The target is an HMA domain-containing protein from the Microgenomates group.

Target sequence, possibly one domain of the protein: MFGLFNKKPRGETITLSIDGMHCVSCSMNIDGTLEELNGVIESKTNYASGKTVIVYDPKTFSLEKSRKAIEALGYSVS

Starting nanobody, numbered sequentially rather than by an antibody scheme: QVQLQESGGGLVQAGGSLRLSCAASGNISSSSYRGWYRQAPGKEREFVAAIFSSGRTEYADSVKGRFTISRDNAKNTVYLQMNSLKPEDTAVYYCASYHMKYWGQGTQVTVSS

Backbone model:
Amino acid sequence: MFGLFNKKPRGETITLSIDGMHCVSCSMNIDGTLEELNGVIESKTNYASGKTVIVYDPKTFSLEKSRKAIEALGYSVS
Amino acid sequence: QVQLQESGGGLVQAGGSLRLSCAASGNISSSSYRGWYRQAPGKEREFVAAIFSSGRTEYADSVKGRFTISRDNAKNTVYLQMNSLKPEDTAVYYCASYHMKYWGQGTQVTVSS
Repeated sequence: MFGLFNKKPRGETITLSIDGMHCVSCSMNIDGTLEELNGVIESKTNYASGKTVIVYDPKTFSLEKSRKAIEALGYSVS
Repeated sequence: QVQLQESGGGLVQAGGSLRLSCAASGNISSSSYRGWYRQAPGKEREFVAAIFSSGRTEYADSVKGRFTISRDNAKNTVYLQMNSLKPEDTAVYYCASYHMKYWGQGTQVTVSS
């Protein structure tokens, strides 16, 4: 059997644009914070591009809670 | 309240290995984010490695392939295996929780040539 698999995460994805990030530590802080929220399966932030990709469970995920958590860290979400 | 305690530092010759431990106590999930940072004299604290609640790991470019972060949730402890150590790895190594809110006191790693 040829073992090609779809690499898509089991959840859905959303990409957020975030302003105010200037270093790797910013990326780590955002990802660590988001991964503690209900419905967030994985978060990967690239501080240079200003993008955060969230893999989430649509049954429990709240974009508003994610946005508020990021803003509480001192960043802006567009 | 969270307390983080680093251990395992010491003096080692270049090319050697050390394993650092970060034991956590208090109101913190054993699966929560842990990061390792280091600070050499006269320099700012810099990122070394992290493990996220998802199990994803990240490393600074300067340590990739040499350092490995891992976690033992039963012991609420995160480890940093440091191989092929170089004099430029000399620093105080700190463990941090999420938000970089809680930090340990640090453990000294000194790599001699």

All structures and binding outcomes here are computed predictions, not measurements.

Q: The nanobody's S54, in CDR2, hydrogen-bonds to the target's E35 through both its backbone and its side chain. What does S54H do?

A: Predicted affinity falls sharply, and the variant cannot be placed reliably on the target. Serine's small hydroxyl sits well beside a carboxylate, and a histidine ring is probably too bulky to keep that close arrangement. The starting design remains the incumbent, the best so far.

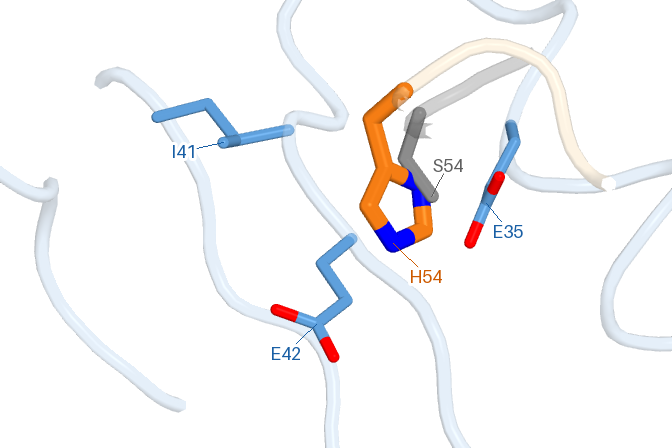
S54H near the target's E35, I41 and E42, with the old side chain gray, the new one orange and target residues blue. These views use one predicted model apiece and draw its polar contacts as dashes; the text follows the consensus of the predictions, so the two can differ.

Q: Y98, in the binder's CDR3, has no consistent contact with the target. How does Y98D fare?

A: The edit is predicted to be neutral and is not kept. Aspartate finds no lasting partner either, and the binder's S53 loses its hydrogen bond to the backbone of target E35. In this design, position 98 seems to contribute little.

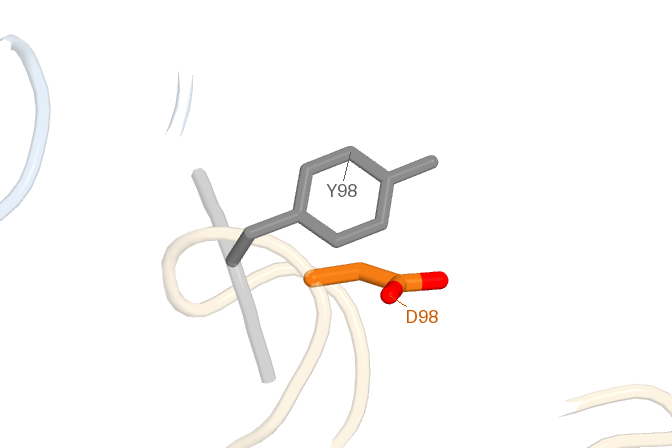
Y98D, with no target residue close enough to be drawn.

Q: The binder's E58, in CDR2, rests against the target's M28. What happens when E58K reverses its charge?

A: The result is a large predicted loss, with no dependable binding pose, so E58 stays. One possibility is that a long, positive side chain is unwelcome near the target's K44, though the M28 contact alone does not explain the result.

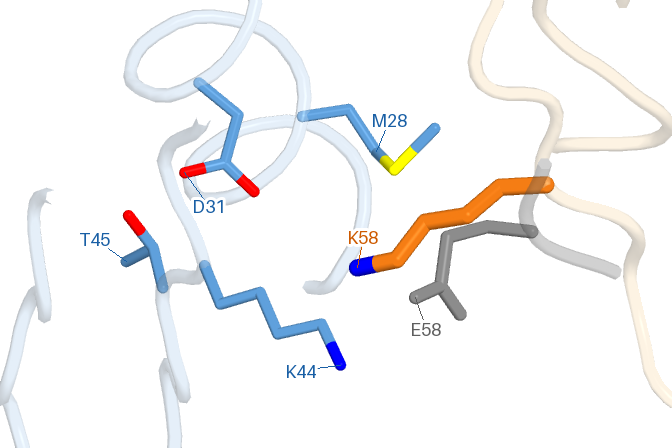
E58K with the target's M28, D31, K44 and T45.

Q: In CDR2, F52 lies across the target's M28, D31, G32 and E35, while S53 hydrogen-bonds to the backbone of E35. What follows from F52Q together with S53Y?

A: The modelled interface deteriorates badly, leaving the pose uncertain, and neither edit is kept. Glutamine removes a flat ring from the target's helix while tyrosine adds bulk next door. Either could be responsible.

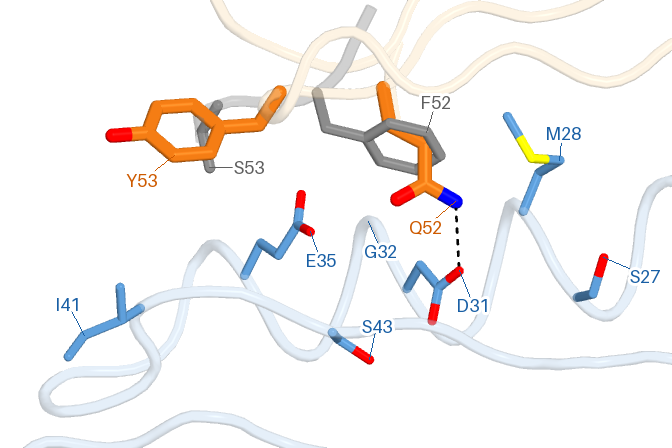
F52Q and S53Y with the target's S27, M28, D31, G32, E35, I41 and S43.

Q: H99, in CDR3, makes a backbone hydrogen bond to the target's N29, hydrogen-bonds to T33, and leans on T33 and L73. What is the effect of H99T?

A: Predicted affinity rises, and this variant becomes the incumbent. Threonine keeps the backbone bond to N29 and the contact with L73 but gives up T33, while the binder's Y98 now reaches target G32. Removing the ring may let the loop settle more comfortably against the helix.

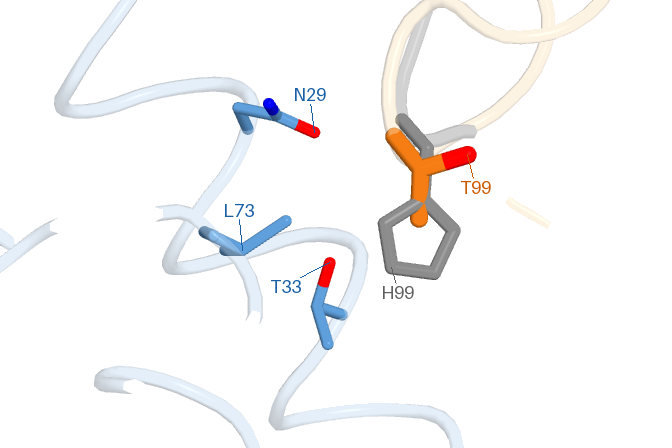
H99T beside the target's N29, T33 and L73.

Q: R56, in CDR2, forms a salt bridge with the target's D31, hydrogen-bonds to the backbone of S43, and lies along E42 and K44. How does the design respond to R56Y?

A: The edit is predicted to be strongly deleterious, and no trustworthy pose emerges. Arginine links the target's helix to its neighboring strand, and an uncharged, rigid tyrosine probably cannot serve both. The incumbent is unchanged.

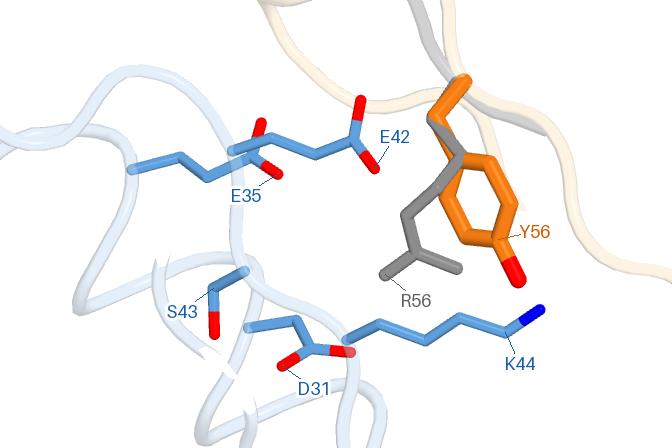
R56Y, overlaid on the earlier design's pose, with the target's D31, E35, E42, S43 and K44.

Q: The binder's S53 hydrogen-bonds to the backbone of target E35. What comes of S53K?

A: It brings a large predicted gain and joins H99T in the incumbent. K53 hydrogen-bonds to E35 through its own backbone, lies against that residue, and forms a salt bridge with target E36. The binder's S32 also gains a hydrogen bond to E36, although F52 loses contact with E35. Lysine's reach and positive charge likely suit this acidic stretch of helix.

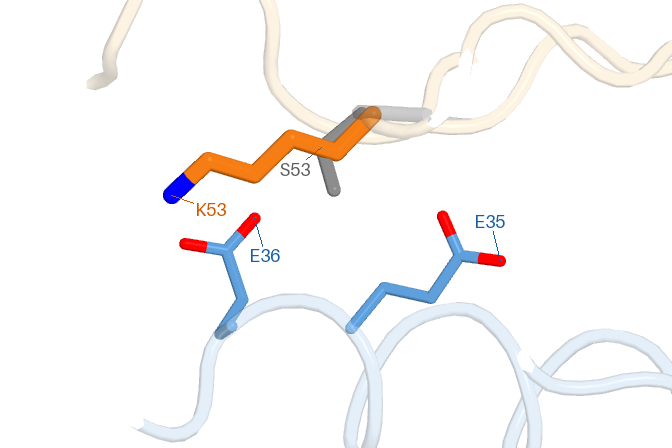
S53K next to the target's E35 and E36.

Q: K53 now engages the target's E35 and E36, and E58 still touches M28. What if K53N and E58F are made together?

A: Predicted affinity drops steeply, and the model settles on no convincing complex. Asparagine cannot form the salt bridge to E36, and phenylalanine may crowd M28, but the shares of the two edits cannot be separated. Both are discarded.

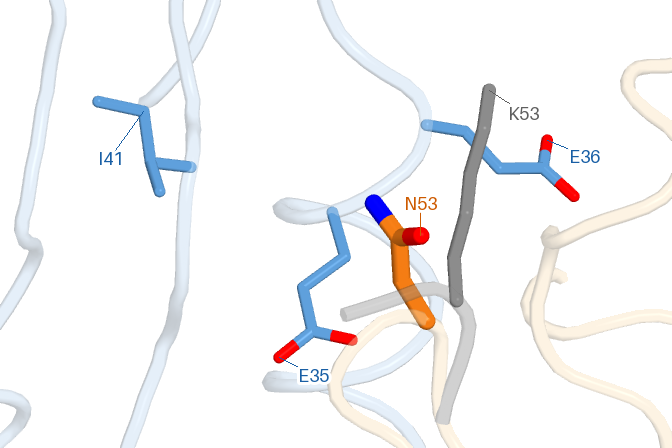
K53N with the target's E35, E36 and I41.

Q: In the incumbent, the binder's S54 keeps its hydrogen bonds to target E35 and also touches E42. How does S54K turn out?

A: This is a large predicted loss, so serine stays. K54 loses the bonds to E35 and only grazes the target's V40 and I41. The binder's K53 also comes away from E35, and new contacts from Y33 and K53 to target E36, and from F52 to E35, do not compensate. As with histidine, size is the likely problem, even with a charge that complements the nearby acids.

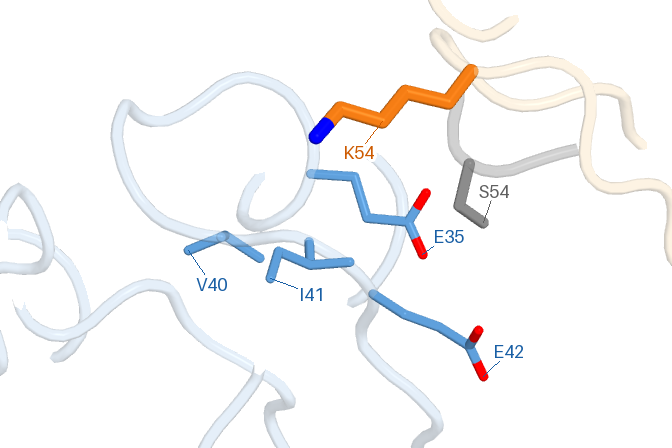
S54K among the target's E35, V40, I41 and E42.

Q: In CDR3, Y98 now rests on the target's G32, T33 and E36, while T99 only brushes N29, T33 and L73. What do Y98R and T99L do together?

A: The modelled interface improves, and both edits enter the incumbent. R98 keeps contact with G32 and E36 and hydrogen-bonds to T33, while L99 sits against N29. Elsewhere the binder's S32 loses its bond to E36, Y33 leaves G32, and M100 leaves target S25. Arginine plausibly suits this polar, acidic surface, but the gain belongs to the pair.

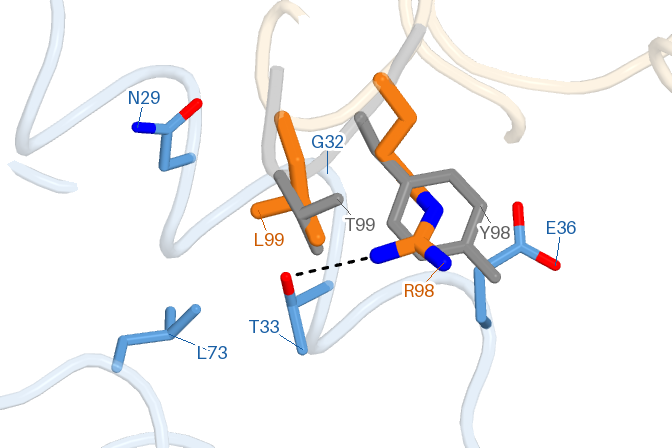
Y98R and T99L with the target's N29, G32, T33, E36 and L73.

Q: The binder's R98 touches target G32 and E36 and hydrogen-bonds to T33. What does R98V change?

A: Predicted affinity falls, and R98 is retained. Valine reaches only G32, even though the binder's Y33 regains G32 and L99 picks up target L73. With the loop lying against the helix, a short nonpolar side chain apparently cannot replace arginine's reach and hydrogen bonding.

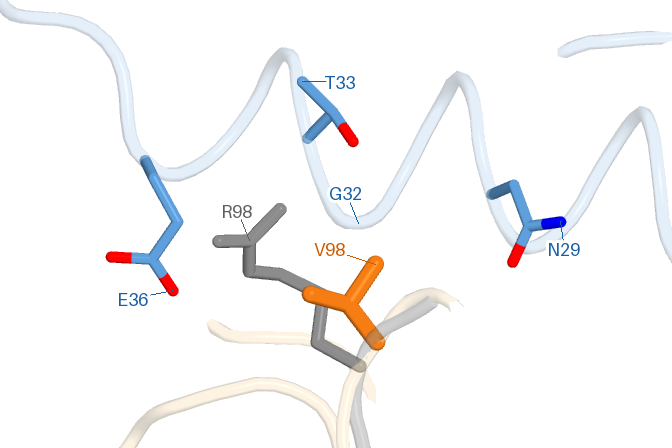
R98V facing the target's N29, G32, T33 and E36.

Q: R56 still pairs with the target's D31, bonds to the S43 backbone, and touches E42 and K44. How does R56Y fare in the present incumbent?

A: Again the predicted loss is large, the pose is unreliable, and the edit is dropped. The changes accumulated at binder positions 53, 98 and 99 do not seem to lessen the dependence on this arginine.

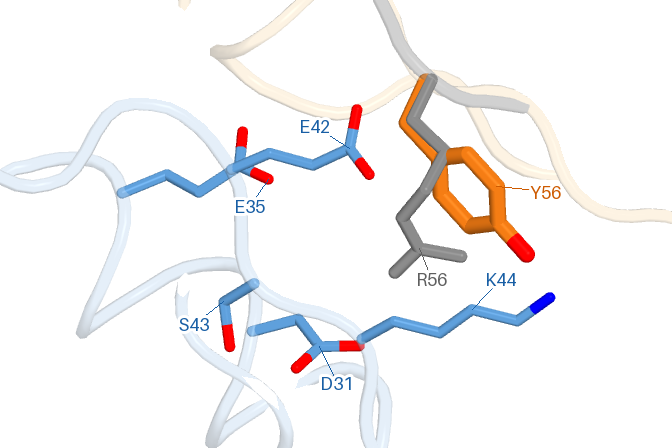
R56Y, superimposed on the earlier design's pose, near the target's D31, E35, E42, S43 and K44.

Q: The binder's L99 sits against target N29. What happens with L99N, a polar residue of similar size?

A: Predicted affinity is essentially unchanged, and L99 stays. N99 hydrogen-bonds to target T33, while R98 gives up its own bond to T33 and forms a salt bridge with E36. The neighbors appear to trade roles, which suggests position 99 need not be hydrophobic.

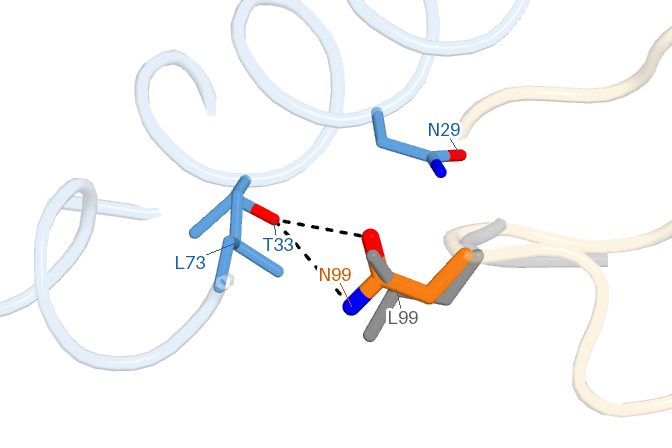
L99N with the target's N29, T33 and L73.

Q: Starting again from L99 and its contact with target N29, what does L99P do?

A: The edit is predicted to be deleterious and is set aside. Proline makes only glancing contact with N29 and T33, and R98 loses its hydrogen bond to T33, although the binder's Y33 gains G32 and M100 gains N29. Proline restricts the backbone and lacks an amide hydrogen, which may disturb how the loop lies.

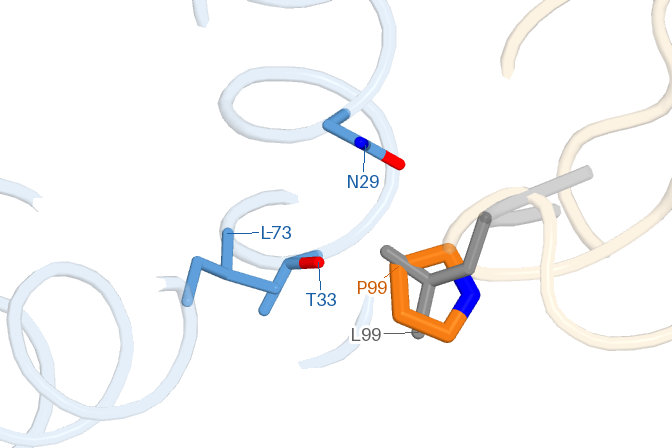
L99P alongside the target's N29, T33 and L73.

Q: The binder's F52 covers the target's M28, D31 and G32. What is the result of F52L?

A: The modelled interface deteriorates, so F52 remains. Leucine touches D31 and E35 but misses M28 and G32, while the binder's L99 gains target L73. Glycine leaves a flat patch on a helix, and an aromatic ring probably covers that patch and the nearby methionine better than a branched side chain does.

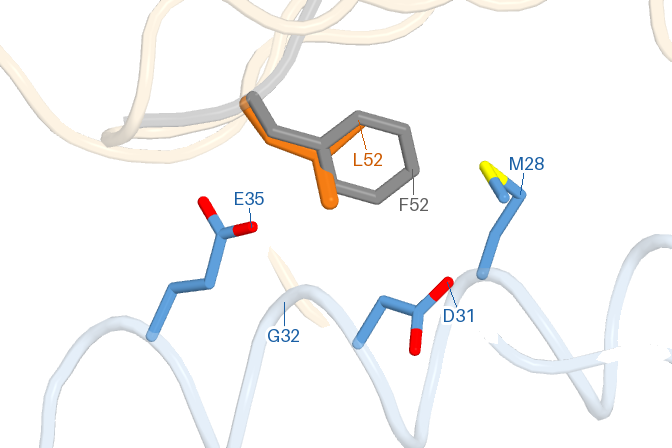
F52L over the target's M28, D31, G32 and E35.

Q: R56 spans the target's D31, E42, S43 and K44. What happens when R56G removes the side chain altogether?

A: Predicted affinity falls a long way, and the incumbent stands. Glycine makes no lasting target contact, and a new contact between the binder's L99 and target L73 does not make up for it. Since both tyrosine and glycine give large predicted losses, arginine's own interactions probably matter more than simple fit.

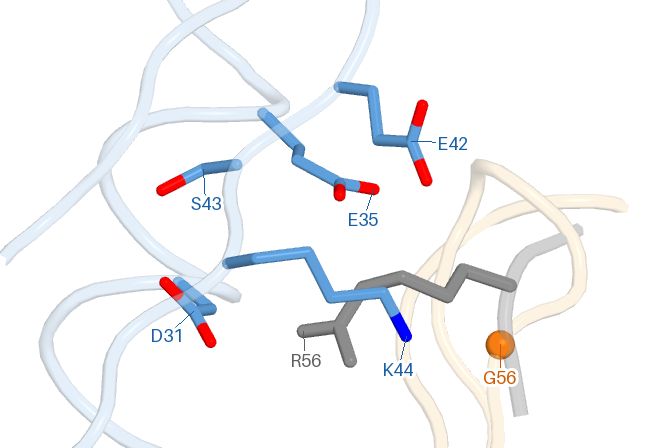
R56G with the target's D31, E35, E42, S43 and K44.

Q: R98 lies on the target's G32 and E36 and bonds to T33. How does R98P compare with the incumbent?

A: It gives a predicted loss and is not carried forward. Proline keeps no consistent contact with the target. Like valine, it lacks the length and polar tip to engage T33 and E36, and it may also constrain the loop.

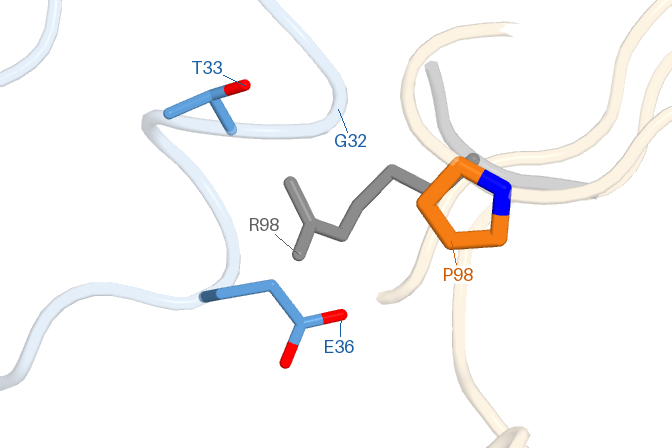
R98P near the target's G32, T33 and E36.

Q: S32, in the binder's CDR1, lightly touches target E36, while R56 holds its salt bridge to D31 and its contacts along the strand. What do S32A and R56A do in combination?

A: The pair is predicted to be highly deleterious, with no credible pose, and is discarded. The other substitutions at position 56 make the missing arginine the likelier cause, but S32A is not tested alone.

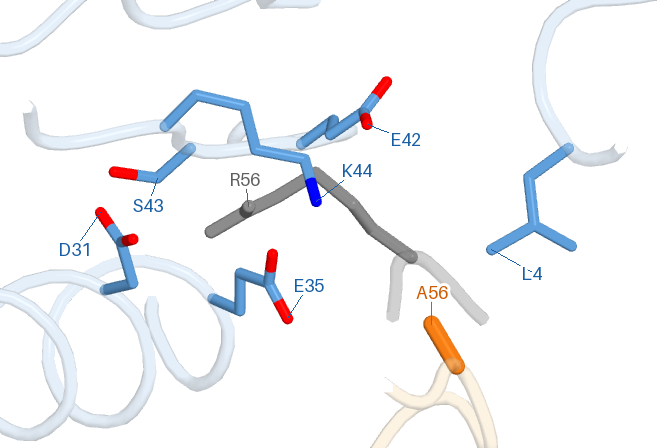
R56A with the target's L4, D31, E35, E42, S43 and K44.

Q: The binder's E58 rests against target M28. What does E58S do?

A: The edit is predicted to be neutral, and E58 is kept. Serine only skims M28, so neither that packing nor the negative charge appears essential. The earlier predicted loss with E58K therefore probably reflects what lysine adds rather than what glutamate supplied.

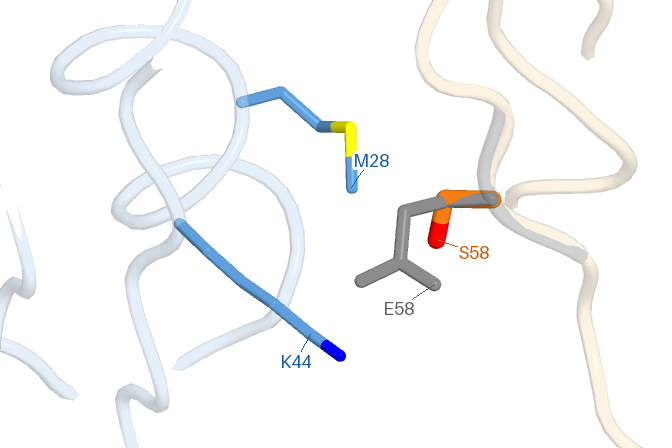
E58S with the target's M28 and K44.

The best design overall carries S53K, Y98R and H99L, the last reached by way of threonine. Its modelled interface is confident, and its predicted affinity is far above that of the starting nanobody.

Final sequence: QVQLQESGGGLVQAGGSLRLSCAASGNISSSSYRGWYRQAPGKEREFVAAIFKSGRTEYADSVKGRFTISRDNAKNTVYLQMNSLKPEDTAVYYCASRLMKYWGQGTQVTVSS

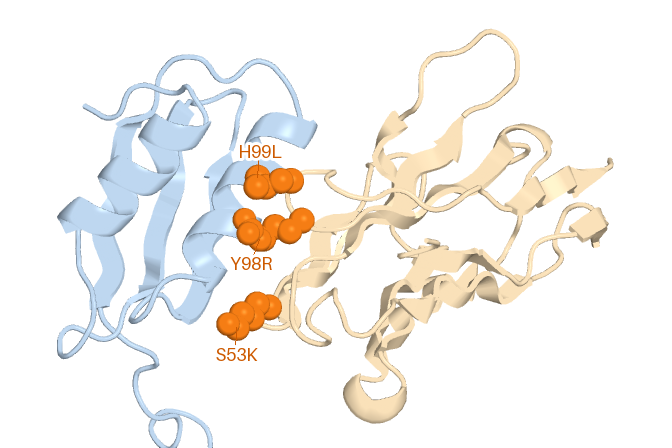
The whole final complex, with the target pale blue, the binder pale orange, and the side chains that differ from the start as orange spheres.

The predictions favor a binder that covers the target's helix around M28 and G32 and meets its acidic residues with well-placed positive charges. In CDR2, that means arginine at 56 to link target D31 with the S43 backbone, lysine at 53 to reach E36, and a small serine at 54 to hydrogen-bond to E35. Phenylalanine is preferred to leucine at 52. The binder's Y33 and framework F47 also cover M28, with F47 reaching V24, though neither is edited.

In CDR3, the predictions favor a long, polar side chain such as arginine at 98, reaching the target's T33 and E36. Position 99 accepts leucine or asparagine about equally, and CDR2 position 58 accepts glutamate or serine.

The changes predicted to cost affinity are replacing R56, enlarging S54, shortening R98 to valine, and putting proline at 98 or 99. Positive charge is favored only where it fits: lysine gives a large predicted gain at 53 but large predicted losses at 54 and 58.